# Nanobody variants against human Cerebellin-4

A leucine in a loop of human Cerebellin-4 sets a hydrophobic side chain between two polar neighbours, a threonine and a glutamate. This loop and the nearby strands form the site considered here for a nanobody (VHH) binder. All structures and binding outcomes below are computational predictions, and none comes from an assay.

Target sequence: QNDTEPIVLEGKCLVVCDSNPATDSKGSSSSPLGISVRAANSKVAFSAVRSTNHEPSEMSNKTRIIYFDQILVNVGNFFTLESVFVAPRKGIYSFSFHVIKVYQSQTIQVNLMLNGKPVISAFAGDKDVTREAATNGVLLYLDKEDKVYLKLEKGNLVGGWQYSTFSGFLVFPL

Starting nanobody sequence: DVQLVESGGGLVQPGGSLRLSCAASGRTSSIKVMGWFRQAPGKEREFIGAINLKDDRTVYALSEYGRFTISRDNSKNTLYLQMNSLRPEDTAVYYCAAAEKIPVFLFIDWDYWGQGTLVTVSS

Backbone model:
């Protein structure tokens, strides 16, 4: 057996490792099976934040998707400009969110949505507190092209929900 | 077909400001998102930010630390990049880009690109 090459059995996968350089014309990986693109899809992480209090999105309530206007991390670029995460491959993903309401009279419900269906919720509405976060987190099995996003199911984000966050990453590909 | 032409680049001293413009012409009604990118010598192209043309929502990369602002003139098909507190590290060719569909993959789903405008920040 050659110690420099992986062993592959029938019904098992070939393990081919790449240092994961970005694919470009100068530095493209030349693995024997050309699978460097698949290795790039194993690096998936995003973190986005609300950095401003004004937002035209409050003018359109049809989808009630919570939009994040600043991207801190977007490895693989699977967090879209519509604040929707689109899974690039089957796997187990971790998600967390922290959505701040400002005023004592506000009550909010935030749902984490998978393909338009709610998976988990968080509530904030303590009338004694002027700033409170609705927060929750979950691991999810996702298939390729599954869409995950936050929906404001109830309430409003008037008064500036600045510094609210939404993040996620691929734990294990499957 | 859509054409994008950037302008407003040039030489500026550190701490200065510039406003870049990107004029869109042709079949601009099909464009849903416009954005700004830059590429410094010897470096990979870098996303700066984008604006959704339907509702004017903006998204920025953190690397600019609040120094850059994207806006547009709704009557002129013109995208702007206001750059403040410029540093020598901001020296780059700045590119305008446009997409007919909201990009799913931030760097590969842009349909139209300008030729770029050079910004040099030096004393």
């Amino acid at each position: 057996q050659n110690d420099t090459e992986p062993i592959v059995l029938e019904g098992k996968c070939l393990v081919v490792c790449d240092s994961n350089p970005a694919t470009d014309s100068k530095g493209s990986s030349s693995s024997p099976l050309g699978i460097s693109v698949r290795a790039a899809n194993s690096k998936v992480a995003f973190s986005a934040v609300r950095s401003t209090n004004h937002e035209p999105s409050e003018m359109s309530n049809k989808t009630r998707i919570i939009y994040f206007d600043q991207i801190l991390v977007n490895v693989g670029n699977f967090f879209t400009l519509e604040s929707v995460f689109v899974a690039p491959r089957k796997g187990i993903y971790s998600f967390s969110f922290h959505v701040i309401k400002v005023y004592q009279s506000q009550t909010i419900q935030v749902n984490l949505m998978l393909n338009g269906k709610p998976v988990i919720s968080a509530f904030a509405g303590d009338k004694d507190v002027t700033r409170e976060a609705a927060t929750n987190g979950v691991l999810l099995y996702l298939d390729k092209e599954d869409k995950v996003y936050l929906k404001l199911e109830k309430g409003n984000l008037v008064g500036g929900w600045q510094y609210s966050t939404f993040s996620g990453f691929l734990v294990f590909p499957l | 077909d859509v054409q994008l032409v950037e302008s407003g680049g040039g030489l500026v001293q550190p701490g200065g400001s510039l406003r870049l413009s990107c004029a869109a012409s042709g079949r601009t009604s099909s464009i849903k998102v416009m954005g700004w990118f830059r590429q410094a010598p010897g470096k990979e192209r870098e996303f700066i930010g984008a604006i959704n043309l339907k509702d004017d929502r903006t998204v920025y990369a953190l690397s600019e630390y609040g120094r850059f602002t994207i806006s547009r003139d709704n009557s002129k098909n013109t995208l702007y990049l206001q750059m403040n507190s410029l540093r020598p590290e901001d020296t780059a060719v700045y590119y305008c880009a446009a997409a007919e569909k909201i990009p799913v993959f931030l760097f590969i789903d842009w349909d139209y690109w300008g030729q770029g405008t050079l910004v040099t920040v030096s004393s």

Residues are numbered sequentially along each chain, not by an antibody scheme. Each variant adds one binder mutation to the parent sequence, meaning the best design up to that point.

## 1. p.Leu106Ile

With p.Leu106Ile, the predicted hold of the binder on the target is essentially unchanged. The mutation moves the branch point of a hydrophobic side chain in CDR3, the third binding loop, closer to the backbone. Neither the starting design nor the variant settles into a reliable pose, so contacts cannot be assigned. The parent sequence keeps Leu106.

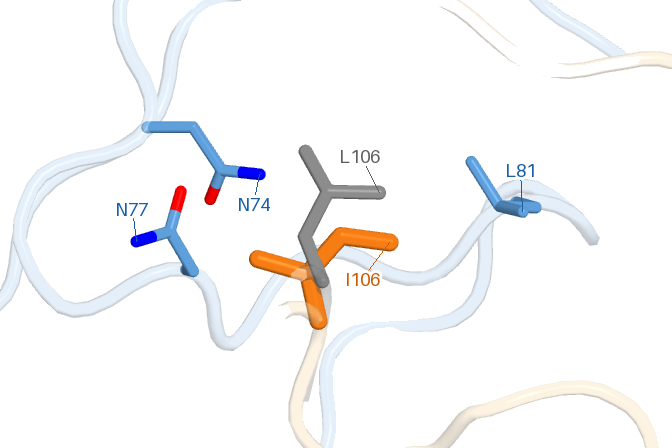
Close-up of p.Leu106Ile, with the old side chain in gray, the new one in orange, and target Asn74, Asn77 and Leu81 in blue. The close-ups each come from a single predicted structure, whose polar contacts are dashed; some don't hold up in repeat predictions, and the text doesn't count them.

## 2. p.Val59Tyr

In summary, p.Val59Tyr is a predicted setback. A compact aliphatic residue in CDR2 gives way to a large aromatic ring bearing a hydroxyl. The added bulk or polarity may be hard to accommodate, although both complexes are too uncertain to show this. Val59 stays in the binder.

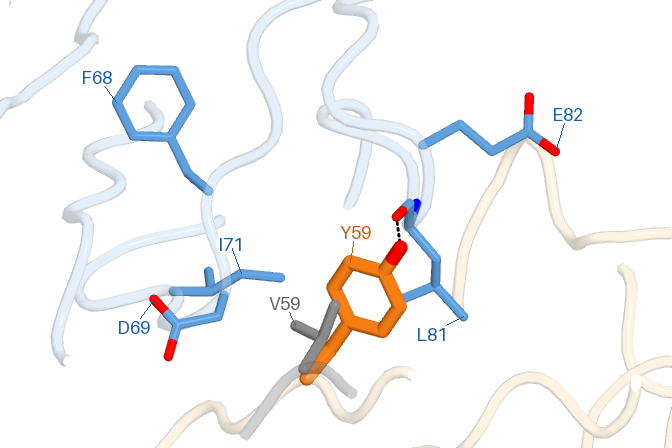
Close-up of p.Val59Tyr with target Phe68, Asp69, Ile71, Leu81 and Glu82.

## 3. p.Ala50Val

Our calculations indicate that p.Ala50Val disfavors complex formation with the target. Valine adds two methyl groups at the start of CDR2, so the position may have room only for a small side chain. No dependable pose is available to check this, and the binder retains Ala50.

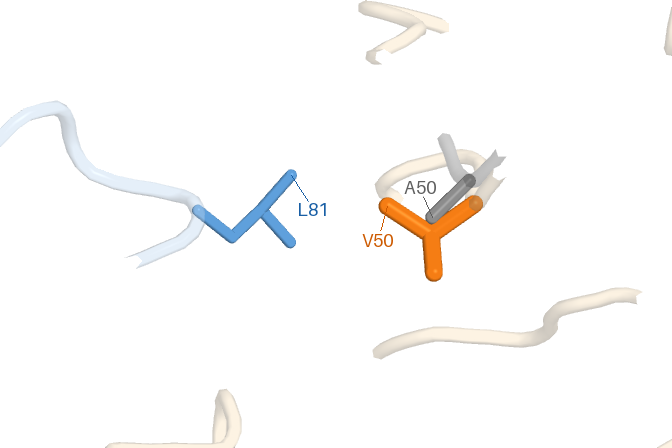
Close-up of p.Ala50Val with target Leu81.

## 4. p.Ile102Pro

Between p.Ile102Pro and the parent sequence, the predicted binding advantage goes to the parent. Proline shortens the hydrophobic reach of this CDR3 residue, removes its backbone amide hydrogen and restricts the loop. With the binder's placement unresolved, these effects cannot be separated. The mutation is dropped.

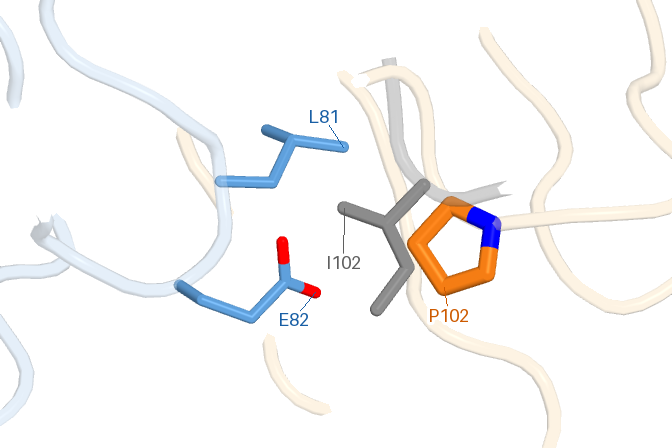
Close-up of p.Ile102Pro with target Leu81 and Glu82.

## 5. p.Asp55Met

With p.Asp55Met, the modelled hold on the target loosens. CDR2 exchanges a short, negatively charged side chain for a longer, flexible, nonpolar one. Aspartate often supports tight turns, which might matter here, but there are no trustworthy contacts to explain the result. The binder keeps Asp55.

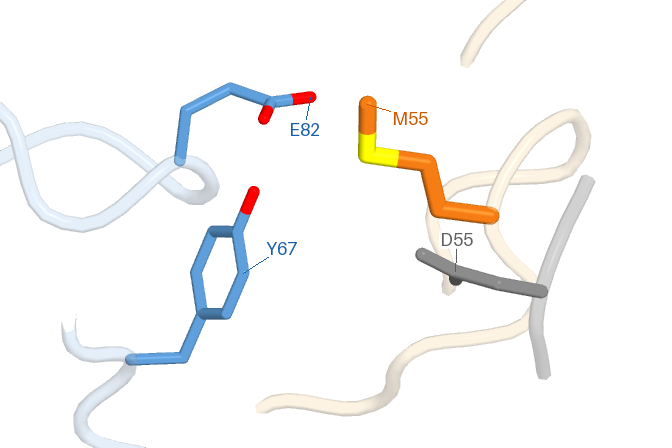
Close-up of p.Asp55Met with target Tyr67 and Glu82.

## 6. p.Asn52His

The predictions class p.Asn52His as a neutral change. An imidazole replaces an amide in CDR2, and both groups can donate and accept hydrogen bonds. That likeness may account for the outcome, though neither binder is placed with confidence. The parent sequence is retained.

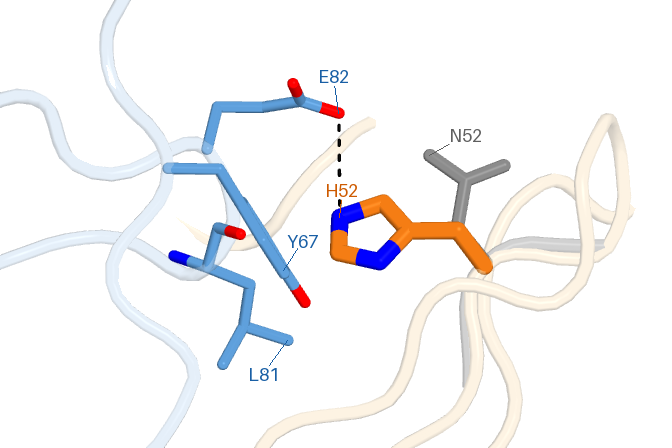
Close-up of p.Asn52His, with the old binder laid onto the new pose beside target Tyr67, Leu81 and Glu82.

## 7. p.Ile102Asn

Our calculations indicate that p.Ile102Asn makes complex formation less favorable. Asparagine puts a polar amide in place of a hydrocarbon side chain in CDR3. Taken with the proline variant, this suggests that the nonpolar bulk of binder Ile102 is useful, although the binding geometry remains undefined. Isoleucine stays.

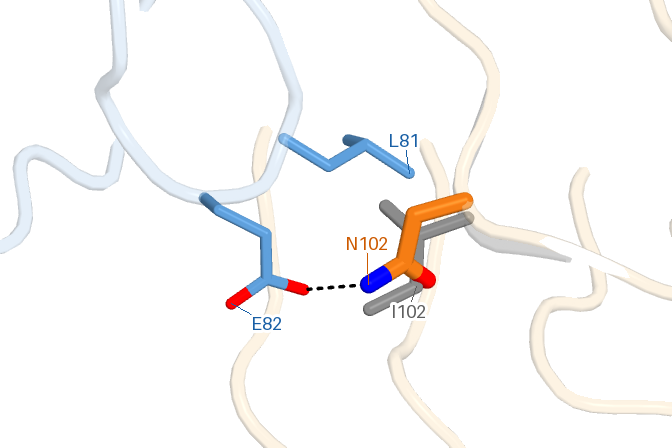
Close-up of p.Ile102Asn with target Leu81 and Glu82.

## 8. p.Thr58Ile

In predicted binding, p.Thr58Ile and the parent sequence are roughly tied. This CDR2 mutation preserves beta branching while replacing a hydroxyl with an ethyl group. The hydroxyl therefore seems dispensable in this background, but neither model fixes its surroundings. The mutation is not carried forward.

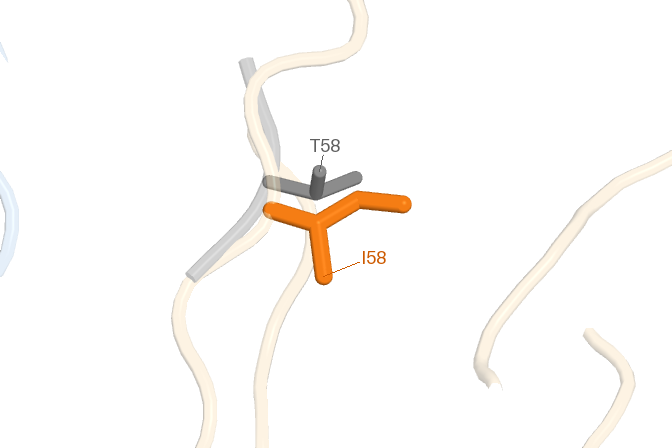
Close-up of p.Thr58Ile, with no target residue near enough to be drawn.

## 9. p.Arg57Tyr

With p.Arg57Tyr, the binder's hold is predicted to weaken. A long, flexible, positively charged side chain in CDR2 becomes a neutral aromatic one. Loss of charge or reach could be responsible, but the poses are too doubtful to decide. The binder retains Arg57.

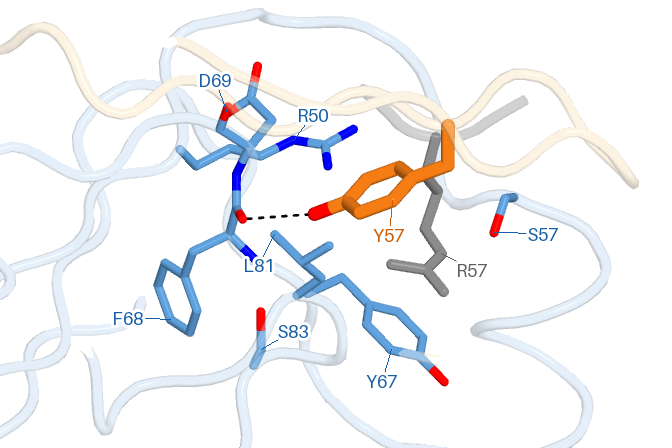
Close-up of p.Arg57Tyr with target Arg50, Ser57, Tyr67, Phe68, Asp69, Leu81 and Ser83.

## 10. p.Phe105Asn

In summary, p.Phe105Asn is a predicted improvement. The parent sequence has no reliable pose, whereas the variant adopts one in which Asn105 of CDR3 forms a hydrogen bond to the backbone of target Gly76.

Glycine leaves its backbone relatively accessible, and an amide can pair with it as a phenyl ring cannot. This bond plausibly helps to locate CDR3 against the target loop, although removal of the bulky ring may also contribute. The variant becomes the parent sequence.

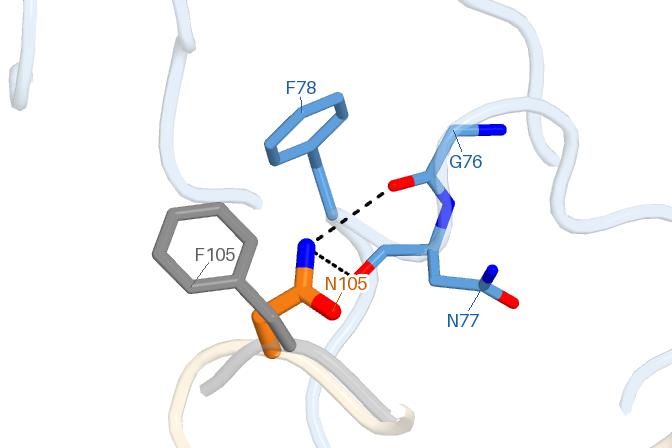
Close-up of p.Phe105Asn with target Gly76, Asn77 and Phe78.

## 11. p.Leu106Ile

Our calculations indicate that p.Leu106Ile, now made alongside binder Asn105, favors complex formation. In the parent sequence, Leu106 of CDR3 rests against target Asn77 and Leu81. Ile106 keeps these contacts, adds packing against target Thr80 and forms a backbone-to-backbone hydrogen bond with target Asn77.

Beta-branched residues prefer extended backbones, which may help to align that bond. The same mutation is neutral in variant 1, suggesting that its benefit depends on Asn105 first positioning the binder's loop. Both mutations are carried forward.

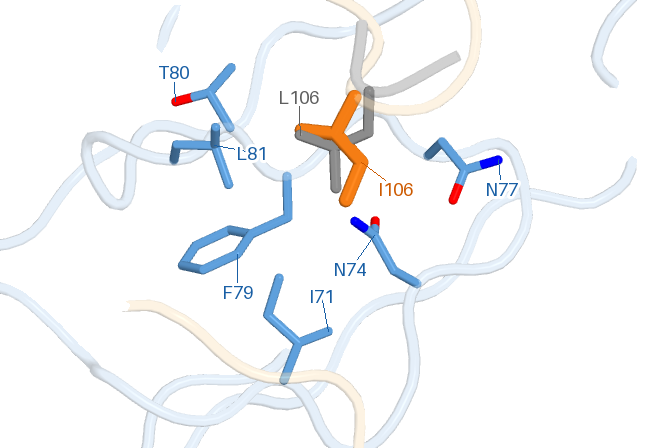
Close-up of p.Leu106Ile with target Ile71, Asn74, Asn77, Phe79, Thr80 and Leu81.

## 12. p.Ile106Phe

Against p.Ile106Phe, the parent sequence has the advantage in predicted binding. Phenylalanine still meets target Asn77 and Leu81 and reaches target Ile71 and Asn74, but the backbone bond to Asn77 and the contact with Thr80 disappear.

The surrounding interface also shifts. Binder Pro103 gains contact with target Glu82, while binder Val104 leaves target Val86 to pack against target Leu81 and form a backbone hydrogen bond with it. Binder Ala50 and Tyr65 lose their contacts with target Leu81 and Gln70, respectively. The larger ring seems to push CDR3 into a less favorable arrangement despite the new contacts. The binder keeps Ile106.

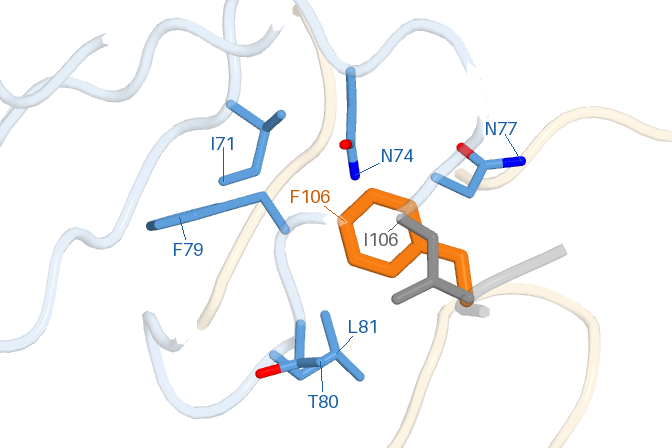
Close-up of p.Ile106Phe with target Ile71, Asn74, Asn77, Phe79, Thr80 and Leu81.

## 13. p.Phe107Gly

With p.Phe107Gly, the predicted hold of the binder tightens. Phe107 of CDR3 lies against target Asn77, whereas glycine only grazes that residue, so the contacts alone do not explain the gain.

Glycine permits backbone angles that other residues resist, and it may let neighbouring Asn105 and Ile106 of the binder settle with less strain. A large nonpolar ring may also gain little from lying on a polar amide. The mutation joins the parent sequence.

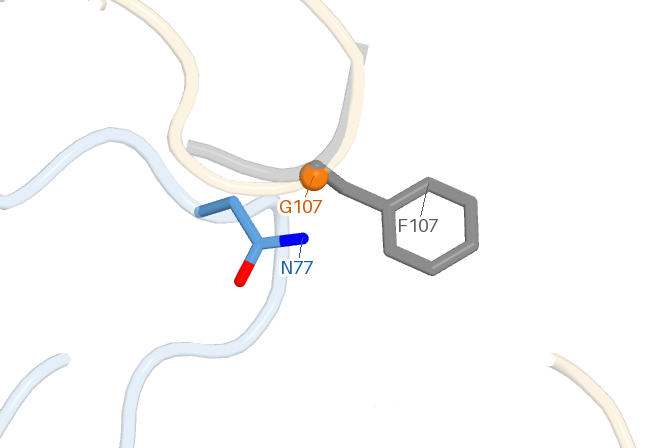
Close-up of p.Phe107Gly with target Asn77.

## 14. p.Ile102Lys

Overall, p.Ile102Lys is a computed setback. Both side chains at this CDR3 position pack against target Glu82, and lysine forms no modelled salt bridge despite its opposite charge. Binder Val104 gains contact with target Thr80, but binder Ile106 loses both its own Thr80 contact and its backbone bond to target Asn77.

The cost may thus lie partly further along the loop. Lysine, asparagine and proline all rank below isoleucine, consistent with a preference for a branched hydrophobic residue here. The parent sequence stands.

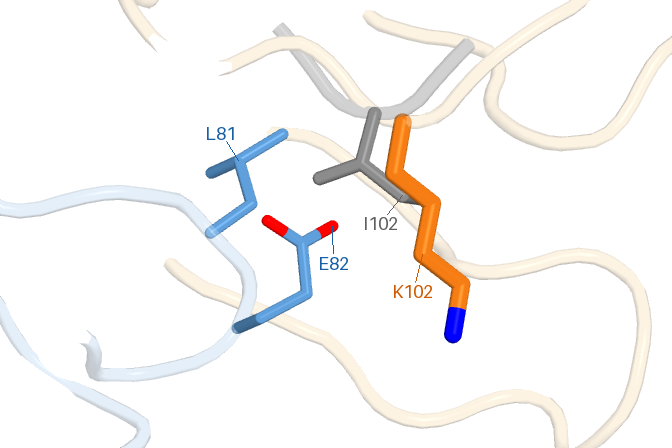
Close-up of p.Ile102Lys with target Leu81 and Glu82.

## 15. p.Val33Ile

Our calculations indicate that p.Val33Ile disfavors complex formation. Val33 of CDR1 only brushes target Leu81, and the longer isoleucine packs against it. Binder Tyr65 and Asn105 gain contacts with target Ser51 and Phe78, respectively, while binder Ala50 loses its contact with target Leu81.

Space around this leucine may be limited, so that approaching it from CDR1 displaces a partner in CDR2. The binder retains Val33.

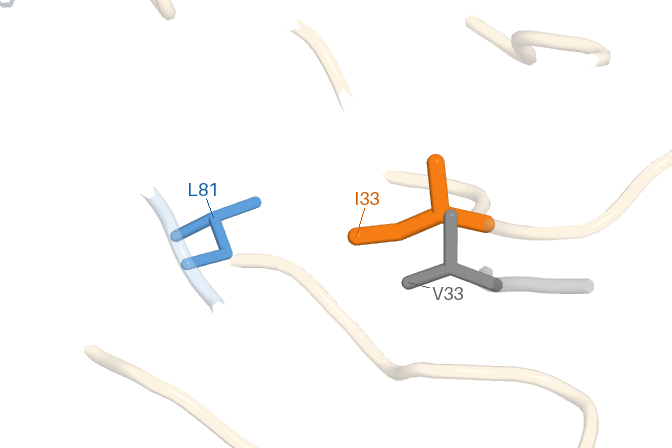
Close-up of p.Val33Ile with target Leu81.

## 16. p.Ser30Gly

Comparing p.Ser30Gly with the parent sequence gives a near tie in predicted binding. Neither residue at this CDR1 position touches the target consistently, which probably explains the tolerance. Elsewhere, binder Arg57 gains contact with target Pro56 and binder Asn105 with target Phe78, without evident benefit. Serine is kept.

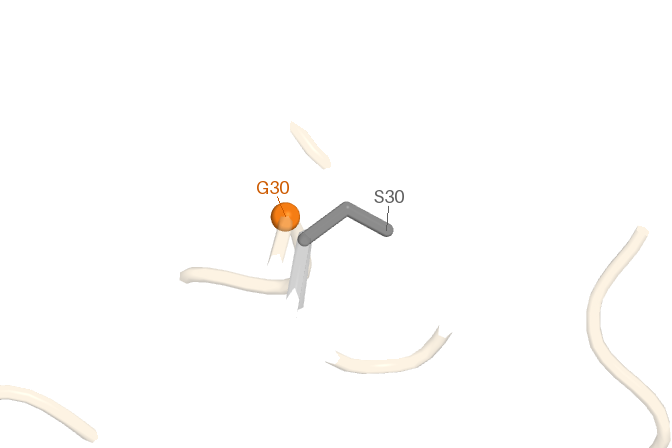
Close-up of p.Ser30Gly, with no target residue near enough to be drawn.

## 17. p.Val59Thr

With p.Val59Thr, the computed hold on the target loosens. Val59 of CDR2 packs against target Asp69, Ile71 and Leu81. The similarly shaped threonine keeps these contacts and adds a hydrogen bond to target Tyr67, as does the backbone of binder Thr58. Binder Ile102 also reaches target Leu81, but binder Phe47 and Ala50 lose contact with that leucine, and binder Val104 leaves target Val86.

The new hydrogen bonds apparently do not repay the cost of a hydroxyl beside a hydrophobic patch and the disturbed packing. With the tyrosine result, this suggests that the position prefers a compact, wholly nonpolar side chain. The mutation is dropped.

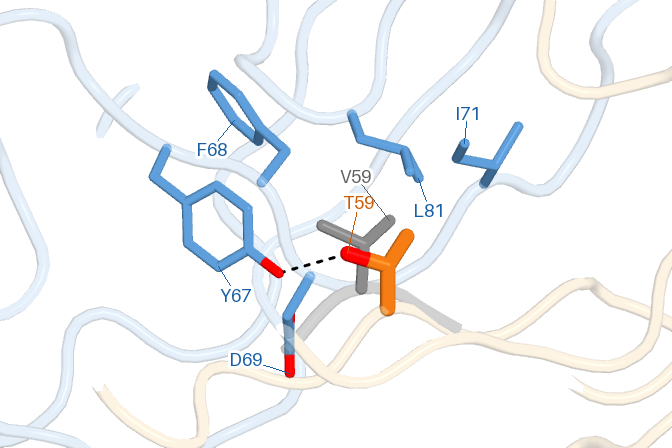
Close-up of p.Val59Thr with target Tyr67, Phe68, Asp69, Ile71 and Leu81.

## Final design and preferences of the site

The best design is variant 13, which carries p.Phe105Asn, p.Leu106Ile and p.Phe107Gly. It ranks far above the starting nanobody in predicted binding, and its interface is modelled with moderate confidence.

Final nanobody sequence: DVQLVESGGGLVQPGGSLRLSCAASGRTSSIKVMGWFRQAPGKEREFIGAINLKDDRTVYALSEYGRFTISRDNSKNTLYLQMNSLRPEDTAVYYCAAAEKIPVNIGIDWDYWGQGTLVTVSS

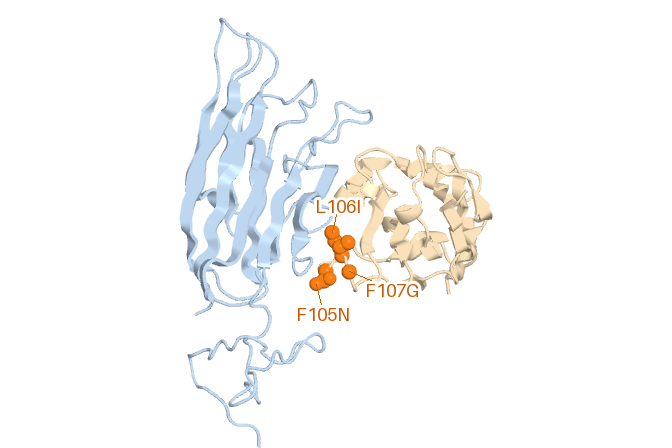
The whole final complex, with the target in pale blue, the binder in pale orange and the side chains that differ from the start as orange spheres.

The predictions favor a binder that surrounds target Leu81 with nonpolar side chains: Phe47 from the framework, Ala50 and Val59 from CDR2, and Ile106 and Trp110 from CDR3. Beside this cluster, the binder framework pairs with a target strand through backbone hydrogen bonds, Tyr60 with target Asp69 and Ile71, and Leu62 with target Ile71. Binder Arg57 lies against target Glu58 and Tyr67 and bonds to the backbone of target Leu81, a role suited to a long hydrogen-bond donor.

In CDR3, the predictions favor a branched hydrophobic residue at 102, a small amide at 105 to meet the backbone of target Gly76, isoleucine at 106 to pair with the backbone of target Asn77, and glycine at 107.

They disfavor added bulk at binder positions 33, 50, 59 and 106, phenylalanine at 105 and 107, and polar replacements at 59 and 102. Charge alone is a poor guide: binder Asp55 sits near the like charge of target Glu58 in the final model, yet methionine ranks lower in the starting background, and lysine beside target Glu82 is also a predicted loss. Above all, the models favor preserving the fit around target Leu81 and the backbone bond to target Asn77 over adding contacts at their expense.